Target, a Holliday junction DNA helicase RuvB C-terminal domain-containing protein from Hyphomicrobiales: MDLIRLDRRYLLLIAETFLGGPVGIETIAAALSEPRDAIEDIVEPYLLQQGFIQRTARGRILTEKAWSHLGLAAPASTSIQKRTQLY

Starting antibody Fv, numbered sequentially along its heavy (H:) and light (L:) chains: VH: QVQLVQSGAEVKKPGSSVKVSCKASGYDFNSNDISWVRQAPGQGLEYLGIIILLNDAHNYNEKFKGRVTITADKSTSTAYMELSSLRSEDTAVYYCARVPSIYSTDPDDDMVWGQGTMVTVSS VL: DVVMTQSPLSLPVTLGQPASISCRSSQSLSDDSYPADLYWFQQRPGQSPRRLIYKISNRSSGVPDRFSGSGSGTDFTLKISRVEAEDVGVYYCMQEYETKFTFGQGTKLEIK

Here is the predicted structure of the unmutated complex.
């Protein structure tokens, strides 16, 4: 699989089908027809490093940077709330 | 203010199904999650599954996949849990719980549980 | 699969004395590849569970400050600095990972 194309398919899946998340890795892997390990170990590290996604206890969410990168507007339900978890 | 009210107790025969309702009020139902947890008499808490109302994603405990279905009706702010092929070991109190959105900024935003629904499975 | 192990399972305590409940996870929560949250719940006799602590150490609104949570990695603790009669019940730790809730076995706190 072309990593660049898979990275974009990953981001668009979460943006369009899951409204930016949260969505779990099993669901993402199934929707992309890729092994969970390939998504988790190859695709996601780059997207995390670039700041496009966050892993949470409820799955993956897109960051504001990812929405801008895709040229899409985040849904109002995700853009008007601030992060509720602090470490 | 936040309140989850569950349907009443049920007595069921083995092999049948039960559908428990959980009506929510006092918050934005569509932006929060509903989890289902059960407790057999004298036992601990056991997770069944969750629905993420924002995007309709859901997850089930593997132990119950194939027998449990979690749904919601956003127009009535009501979540449902259906457990099929009932066995005597499914006798338990079933709870729904509101799980706060990860996008919530309210530090008082809490996990609120319904009152529980006793389901008794006996021959 | 992750296992959450509580100790002790039965905890008789004298009124006014401290109590401590341990919770151990089979998977480290310090692992960046394992984005999980840890919670503590209280279930008073005949009642639904109530969240006490979220994200290891944050008290929920209305929870008295005699309750505190701590820990890291695989080891977590709920402490009650001075047990009161209203604290009788069963206490559960819970881990949330990938939407799944995994509960400990529960610790029954009783007044001697």
């Amino acid at each position: 699989m072309d990593l660049i194309r898979l990275d974009r398919r990953y981001l668009l899946l979460i943006a369009e089908t899951f409204l930016g998340g949260p969505v779990g890795i099993e669901t993402i892997a199934a929707a992309l027809s890729e092994p969970r390990d390939a998504i988790e170990d190859i695709v996601e590290p780059y997207l995390l490093q670039q700041g496009f996604i966050q892993r949470t206890a409820r799955g993956r969410i897109l960051t504001e940077k990812a929405w801008s990168h895709l040229g899409l507007a985040a849904p109002a339900s995700t853009s008007i709330q601030k992060r509720t978890q602090l470490y | 203010q936040v309140q989850l009210v569950q349907s009443g107790a049920e007595v069921k025969k083995p092999g049948s199904s039960v559908k428990v309702s959980c009506k929510a009020s006092g918050y934005d139902f569509n932006s929060n999650d509903i989890s289902w947890v059960r407790q057999a008499p004298g036992q601990g808490l056991e997770y069944l599954g969750i629905i993420i109302l924002l995007n309709d994603a859901h997850n089930y405990n593997e132990k119950f996949k194939g027998r449990v279905t979690i749904t919601a009706d956003k127009s009535t702010s009501t979540a449902y849990m259906e457990l099929s092929s009932l066995r005597s070991e499914d006798t338990a109190v079933y709870y729904c719980a509101r799980v706060p959105s990860i996008y919530s900024t309210d530090p008082d935003d809490d996990m609120v549980w319904g009152q529980g629904t006793m389901v008794t499975v006996s021959s | 699969d992750v296992v959450m192990t509580q100790s002790p399972l039965s905890l008789p305590v004298t009124l006014g004395q401290p109590a401590s409940i341990s919770c151990r996870s089979s998977q480290s929560l310090s692992d960046d590849s394992y984005p999980a949250d840890l919670y503590w719940f209280q279930q008073r006799p005949g009642q639904s569970p109530r969240r006490l602590i979220y994200k290891i150490s944050n008290r929920s609104s209305g929870v008295p400050d005699r309750f505190s949570g701590s820990g890291s990695g695989t080891d977590f603790t709920l402490k009650i600095s001075r047990v009161e009669a209203e604290d009788v019940g069963v206490y559960y730790c819970m881990q949330e990972y990938e939407t799944k809730f995994t509960f400990g076995q529960g610790t029954k706190l009783e007044i001697k």

All structures and binding outcomes described here were predicted by computation, not measured.

The first mutant combined H:D33E and L:D37I, with the starting design as the template. Of the two, the better predicted binder was the template. In it, H:D33 of CDR-H1 formed a salt bridge with target R58, and L:D37 of CDR-L1 lay against target A57. The mutant could not be placed reliably on the target. Glutamate's extra length may have misaligned the salt bridge, or branched isoleucine may have fitted poorly; the effects were not separated.

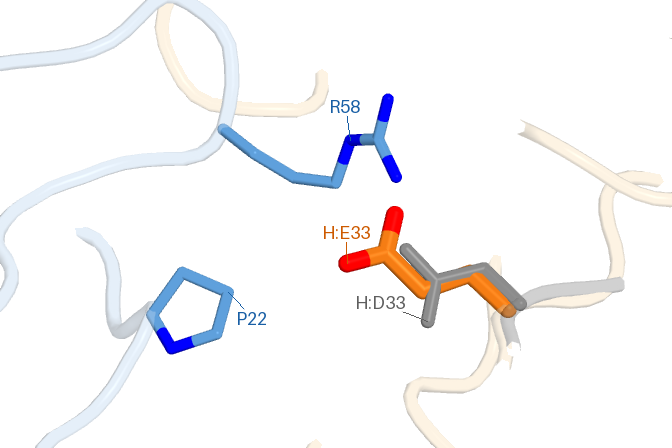
H:D33E overlaid on the template pose, with the old side chain in gray, the new one in orange, and target P22 and R58 in blue. Throughout, dashed lines are the polar contacts of just the one model drawn; a bond that most other predictions lack is treated as absent in the text.

Predicted binding by the H:V99T mutant trailed that of the template. H:V99 in CDR-H3 only grazed target R58, and the mutant gave no dependable complex. Threonine resembles valine in shape, so its hydroxyl may have been unfavorable within the loop, although the contacts did not establish this.

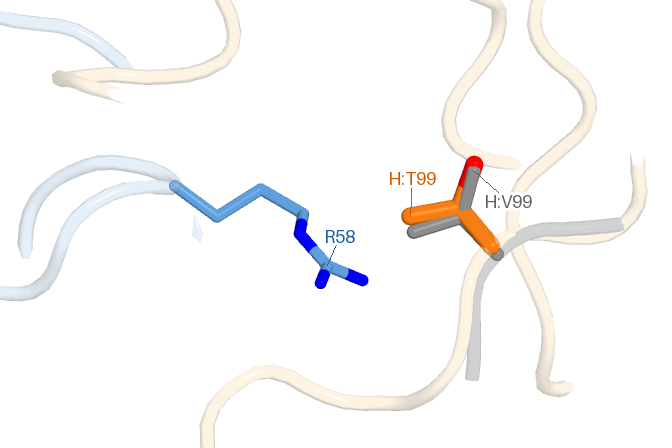
H:V99T overlaid on the template pose, beside target R58.

The binder bearing L:E96W was predicted to underperform the template. L:E96 in CDR-L3 had rested against target A57 and shared with H:D33 the task of pairing with target R58. Tryptophan removed that negative charge and added a bulky ring, either of which could explain why no clear binding mode emerged.

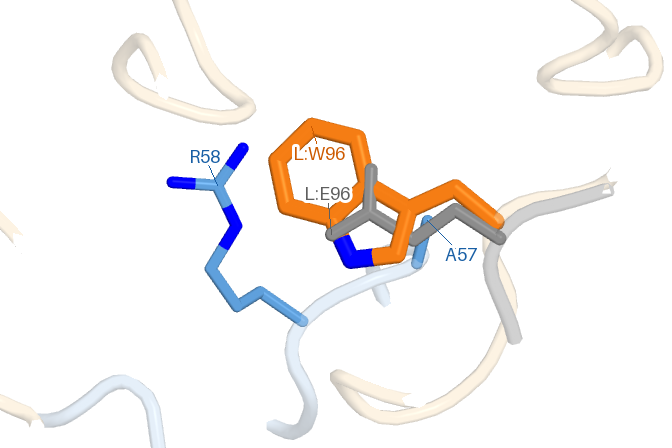
L:E96W overlaid on the template pose, with target A57 and R58.

When the binder took on H:N55M, its modelled engagement with the target was impaired. H:N55 in CDR-H2 had hydrogen-bonded to the backbone of target F18 and P22 while lying against F18. The mutant's placement was uncertain, plausibly because methionine offers hydrophobic surface but cannot reproduce an amide's hydrogen bonds.

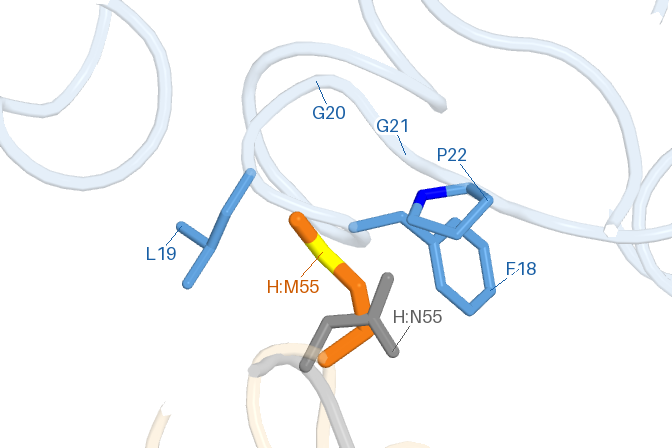
H:N55M overlaid on the template pose, along target residues F18 to P22.

Between the template and the mutant carrying H:S101H and L:K55T, the prediction favored the template. The original contacts were marginal: H:S101 of CDR-H3 with target R58, and L:K55 of CDR-L2 with target L86. No reliable complex was obtained, and the loss could not be assigned to either the larger histidine or the removed charge.

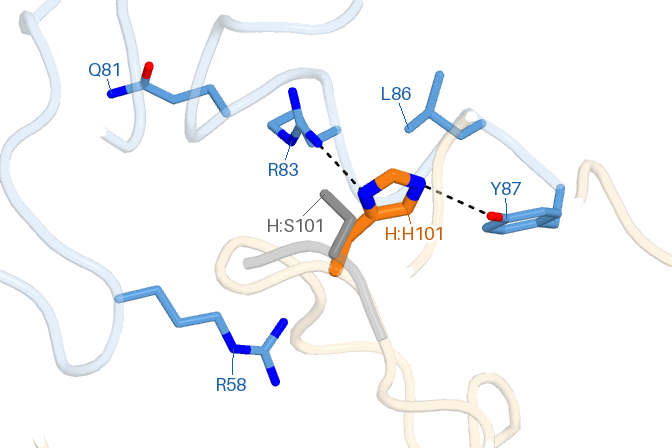
H:S101H with target R58, Q81, R83, L86 and Y87.

Computed binding by the H:Y103F mutant fell behind that of the template. H:Y103 in CDR-H3 had contacted target I61 and T78, whereas the mutant had no well-defined position. Only the hydroxyl was removed, suggesting that it mattered, although this template showed no hydrogen bond from it to the target.

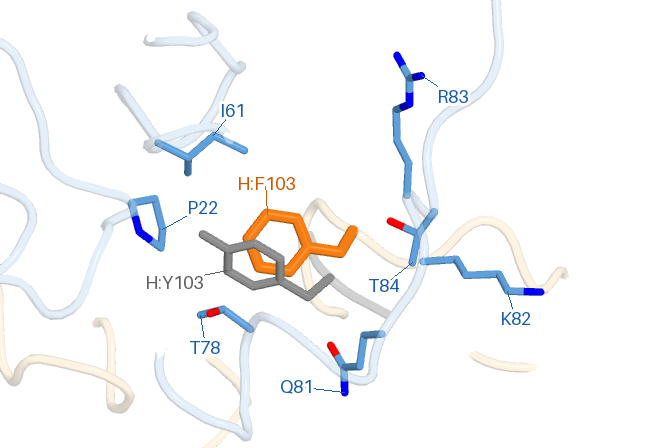
H:Y103F overlaid on the template pose, with target residues including P22, I61 and T78.

The binder bearing L:E98D was predicted to outperform the template by a wide margin. L:E98 in CDR-L3 had formed a salt bridge with target R60, contacted target I25 and hydrogen-bonded to its backbone, and made a main-chain hydrogen bond with target A57. Aspartate kept all of these and added packing against target G24 as the binder shifted position. The shorter acid probably allowed a closer fit at the start of the target helix containing I25. This mutant became the template.

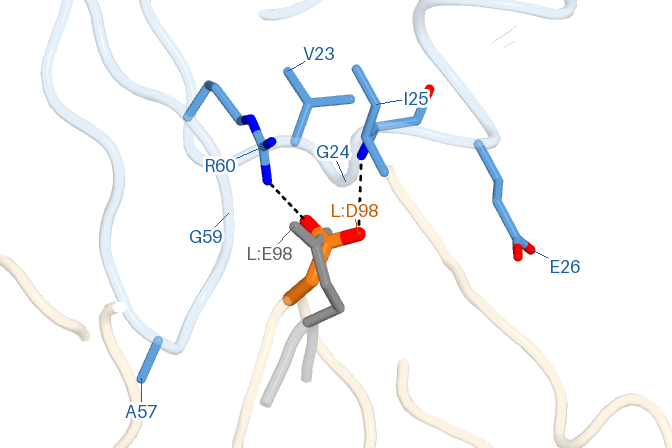
L:E98D with target residues including G24, I25, A57 and R60.

With H:D33P, predicted engagement was severely impaired. The salt bridge from H:D33 to target R58 could no longer form, and no trustworthy complex was found. Proline also restricts the backbone and may have distorted CDR-H1.

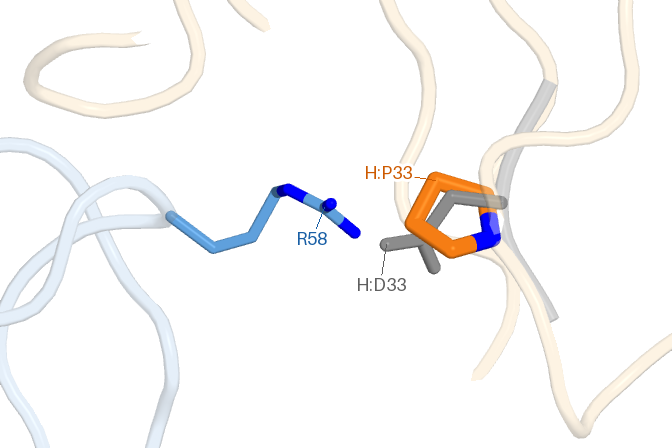
H:D33P overlaid on the template pose, beside target R58.

Of the H:Y103W mutant and the template, the template was expected to bind better. In the shifted pose, H:Y103 hydrogen-bonded to the backbone of target G21 and lay against target G21, P22 and T78. Tryptophan instead met target I61 and R83. Meanwhile, H:I102 lost its contact with target I61, and H:I52 gained one with target R58. The larger ring apparently gave up tyrosine's polar anchor and competed with its own neighbor.

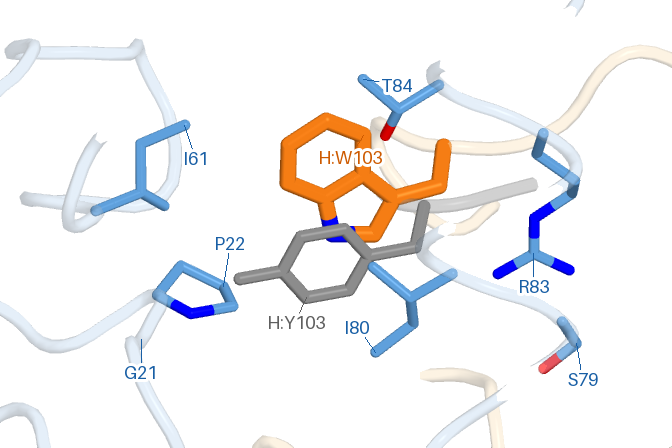
H:Y103W with target residues including G21, P22, I61 and R83.

Modelled binding by the H:S101W mutant trailed far behind that of the template. Serine had only brushed target R58, yet with tryptophan the binder had no settled placement. Together with the earlier histidine-containing mutant, this suggested little room for a large side chain here.

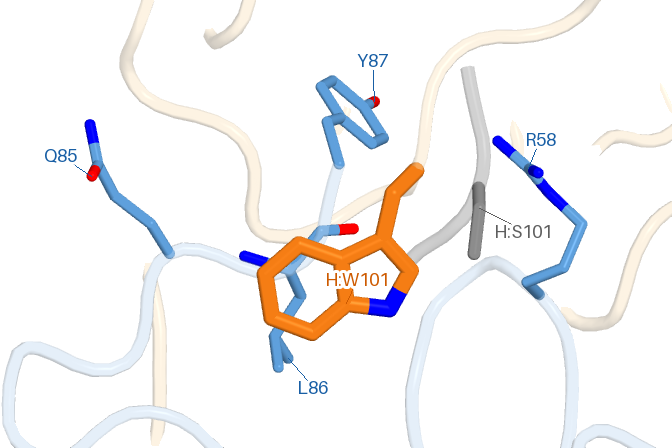
H:S101W overlaid on the template pose, with target R58, Q85, L86 and Y87.

The binder bearing L:P35V outperformed the template in the prediction. Both residues at this CDR-L1 position packed against the target strand at R55 and T56, but valine lacked proline's main-chain hydrogen bond with target A57. The contacts therefore did not explain the gain, though removing the proline ring may have relaxed the loop. The mutation was carried forward.

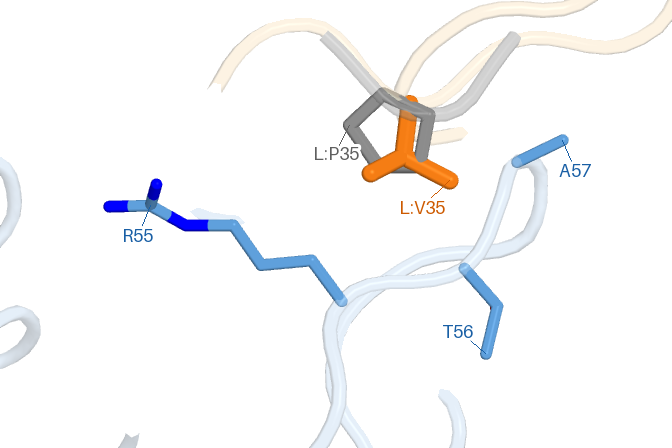
L:P35V with target R55, T56 and A57.

When L:V35E and L:E96D were introduced together, expected engagement was greatly impaired. L:V35 had covered target R55 and T56, while L:E96 had contacted target A57 and formed a salt bridge with target R58. The mutant yielded no credible arrangement. A charge at the packing site or an acid too short to reach the arginine could have been responsible.

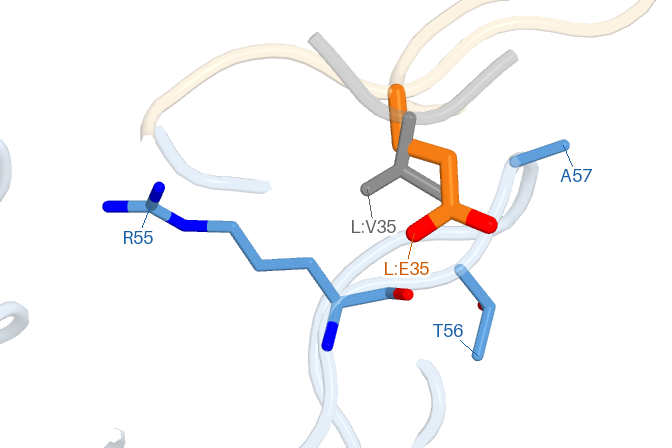
L:V35E with target R55, T56 and A57.

Of the template and the H:I52V mutant, the template was by far the better predicted binder. Isoleucine and valine both touched target P22 from CDR-H2, so the contacts left the large drop unexplained. Isoleucine's additional carbon may have been needed for a snug fit against the proline ring.

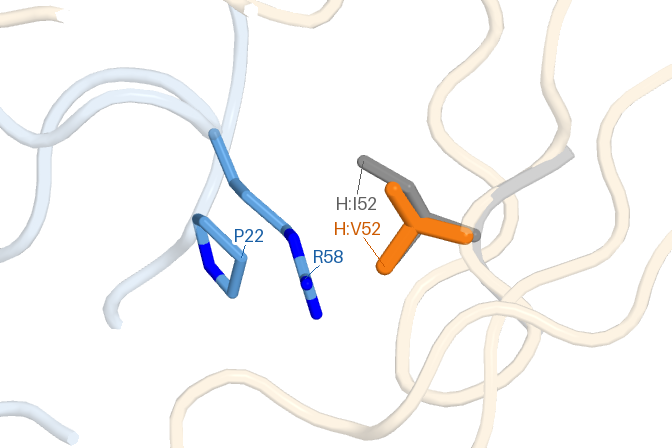
H:I52V with target P22 and R58.

Predicted binding by the L:D37L mutant fell far short of that of the template. L:D37 had sat against target A57, and the mutant could not be positioned with confidence. Although alanine might seem to invite a hydrophobic partner, this result and the earlier isoleucine-containing mutant were consistent with a need for a small polar or acidic residue.

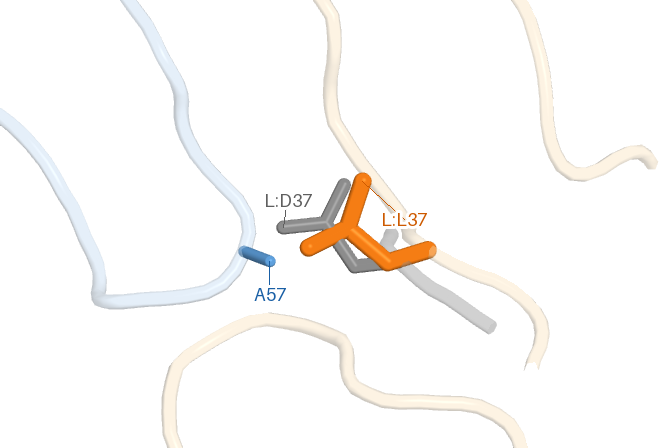
L:D37L beside target A57.

The binder bearing H:I102L and H:P107E was predicted to perform like the template, which was retained. In CDR-H3, H:I102 had packed against target P22, R58 and I61; leucine kept P22 and I61 and exchanged R58 for T56. Neither H:P107 nor H:E107 contacted the target consistently. The hydrophobic patch appeared to accept either isomer, unless the two mutations offset each other.

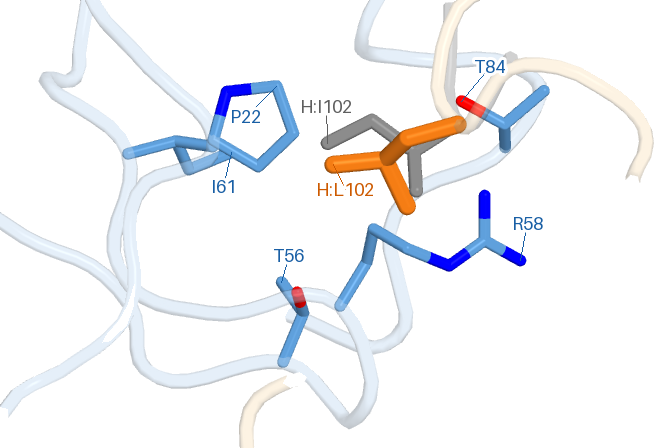
H:I102L with target P22, T56, R58, I61 and T84.

When the binder took on H:P107I and L:T99G, its predicted engagement was enhanced. H:I107, like the proline, made no persistent target contact, and L:G99 in CDR-L3 preserved threonine's main-chain hydrogen bond with target A57. Elsewhere, H:I52 gained packing against target R58 and H:T105 against target I80, while a like-charge approach between L:K100 and target R36 disappeared. The benefit thus seemed indirect, perhaps through adjustment of the loops, and neither mutation could be credited alone. Both entered the template.

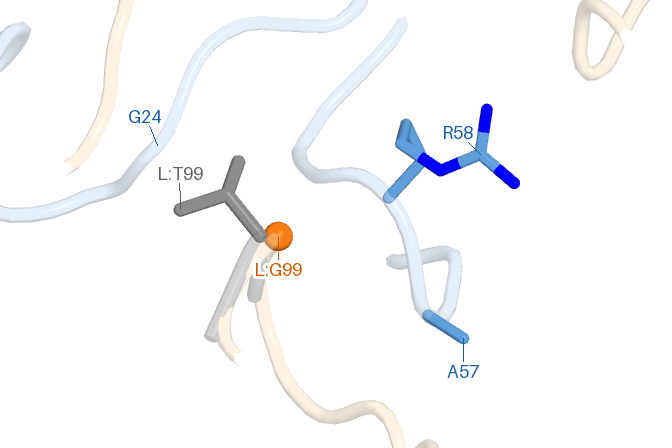
L:T99G with target G24, A57 and R58.

Between the template and the mutant carrying H:T105S and L:S33N, neither was the clearly better predicted binder. H:T105 in CDR-H3 had leaned on target I80, whereas serine contacted target K82 and hydrogen-bonded to its backbone. L:N33 in CDR-L1, like the serine it replaced, scarcely reached target R55, and H:A57 lost its contact with target V23. Gains and losses apparently balanced, and the template was kept.

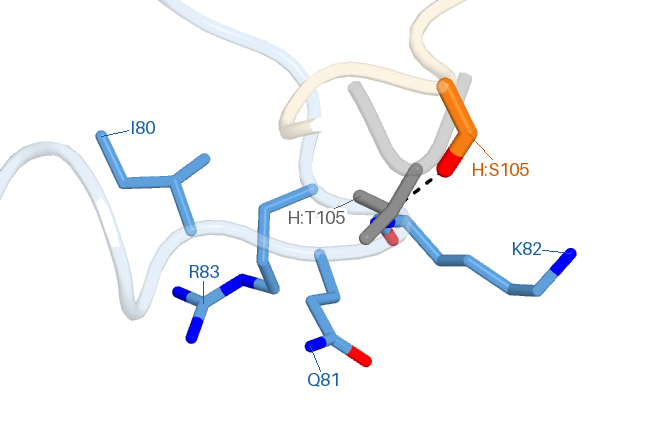
H:T105S with target I80, Q81, K82 and R83.

Computed binding by the H:Y103M mutant lagged far behind that of the template. Tyrosine's hydrogen bond to target G21 and its packing against target G21, P22 and T78 were lost. The binder moved, placing methionine against target D7, L11, F52 and H69, while H:I52, H:I102 and H:T105 parted from target R58, I61 and I80, respectively. Since phenylalanine and tryptophan had also fared worse, both tyrosine's ring shape and its hydroxyl probably helped hold the pose.

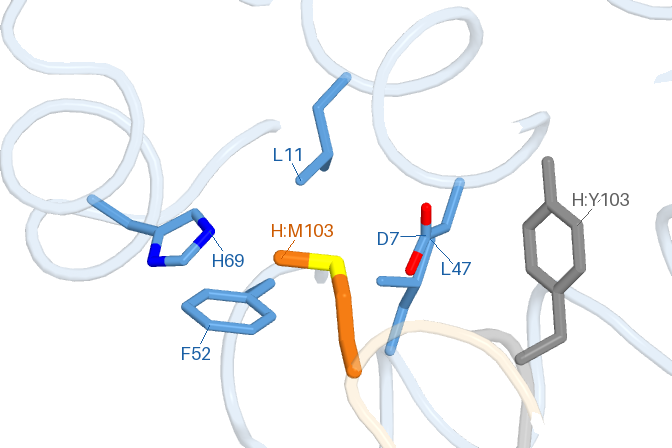
H:Y103M with the template overlaid on the mutant pose, showing target D7, L11, L47, F52 and H69.

The best design overall carried H:P107I, L:P35V, L:E98D and L:T99G. Its interface was modelled with confidence, and it was predicted to bind far better than the starting design.

Its sequence was: VH: QVQLVQSGAEVKKPGSSVKVSCKASGYDFNSNDISWVRQAPGQGLEYLGIIILLNDAHNYNEKFKGRVTITADKSTSTAYMELSSLRSEDTAVYYCARVPSIYSTDIDDDMVWGQGTMVTVSS VL: DVVMTQSPLSLPVTLGQPASISCRSSQSLSDDSYVADLYWFQQRPGQSPRRLIYKISNRSSGVPDRFSGSGSGTDFTLKISRVEAEDVGVYYCMQEYDGKFTFGQGTKLEIK

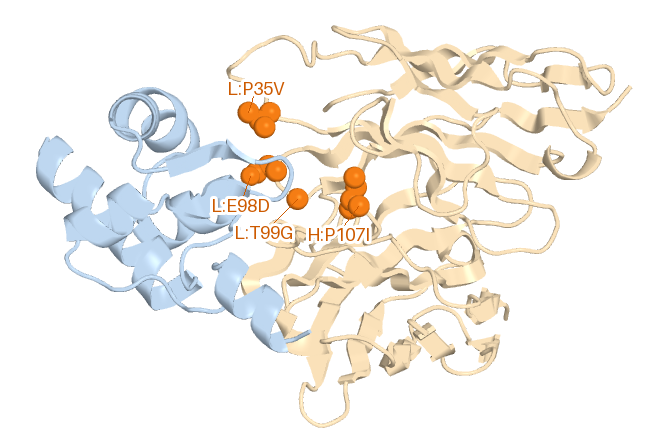
The final complex, with the target in pale blue, the binder in pale orange, and side chains differing from the start as orange spheres.

Taken together, the predictions favored a binder that met the target's arginines with acids of the appropriate length: H:D33 and L:E96 for target R58, and aspartate rather than glutamate at L:98 for target R60 and the I25 backbone. Around target A57, they favored main-chain hydrogen bonds from L:D98 and L:G99, aspartate at L:37, and valine at L:35 against target R55 and T56. In the best design, L:K100 also paired with target E26.

On the target loop from F18 to V23, the favored side chains combined close packing with hydrogen bonds to the backbone. These were the amide of H:N55, the phenol of H:Y103, isoleucine at H:52, and isoleucine or possibly leucine at H:102. H:105, H:107 and L:33 appeared more permissive, although they were changed only in paired mutations.

The predictions disfavored removing the acids around target R58, shortening H:I52, replacing H:N55 with methionine or H:Y103 with other large side chains, making H:V99 polar, and placing bulk at H:S101 or a hydrophobic residue at L:D37.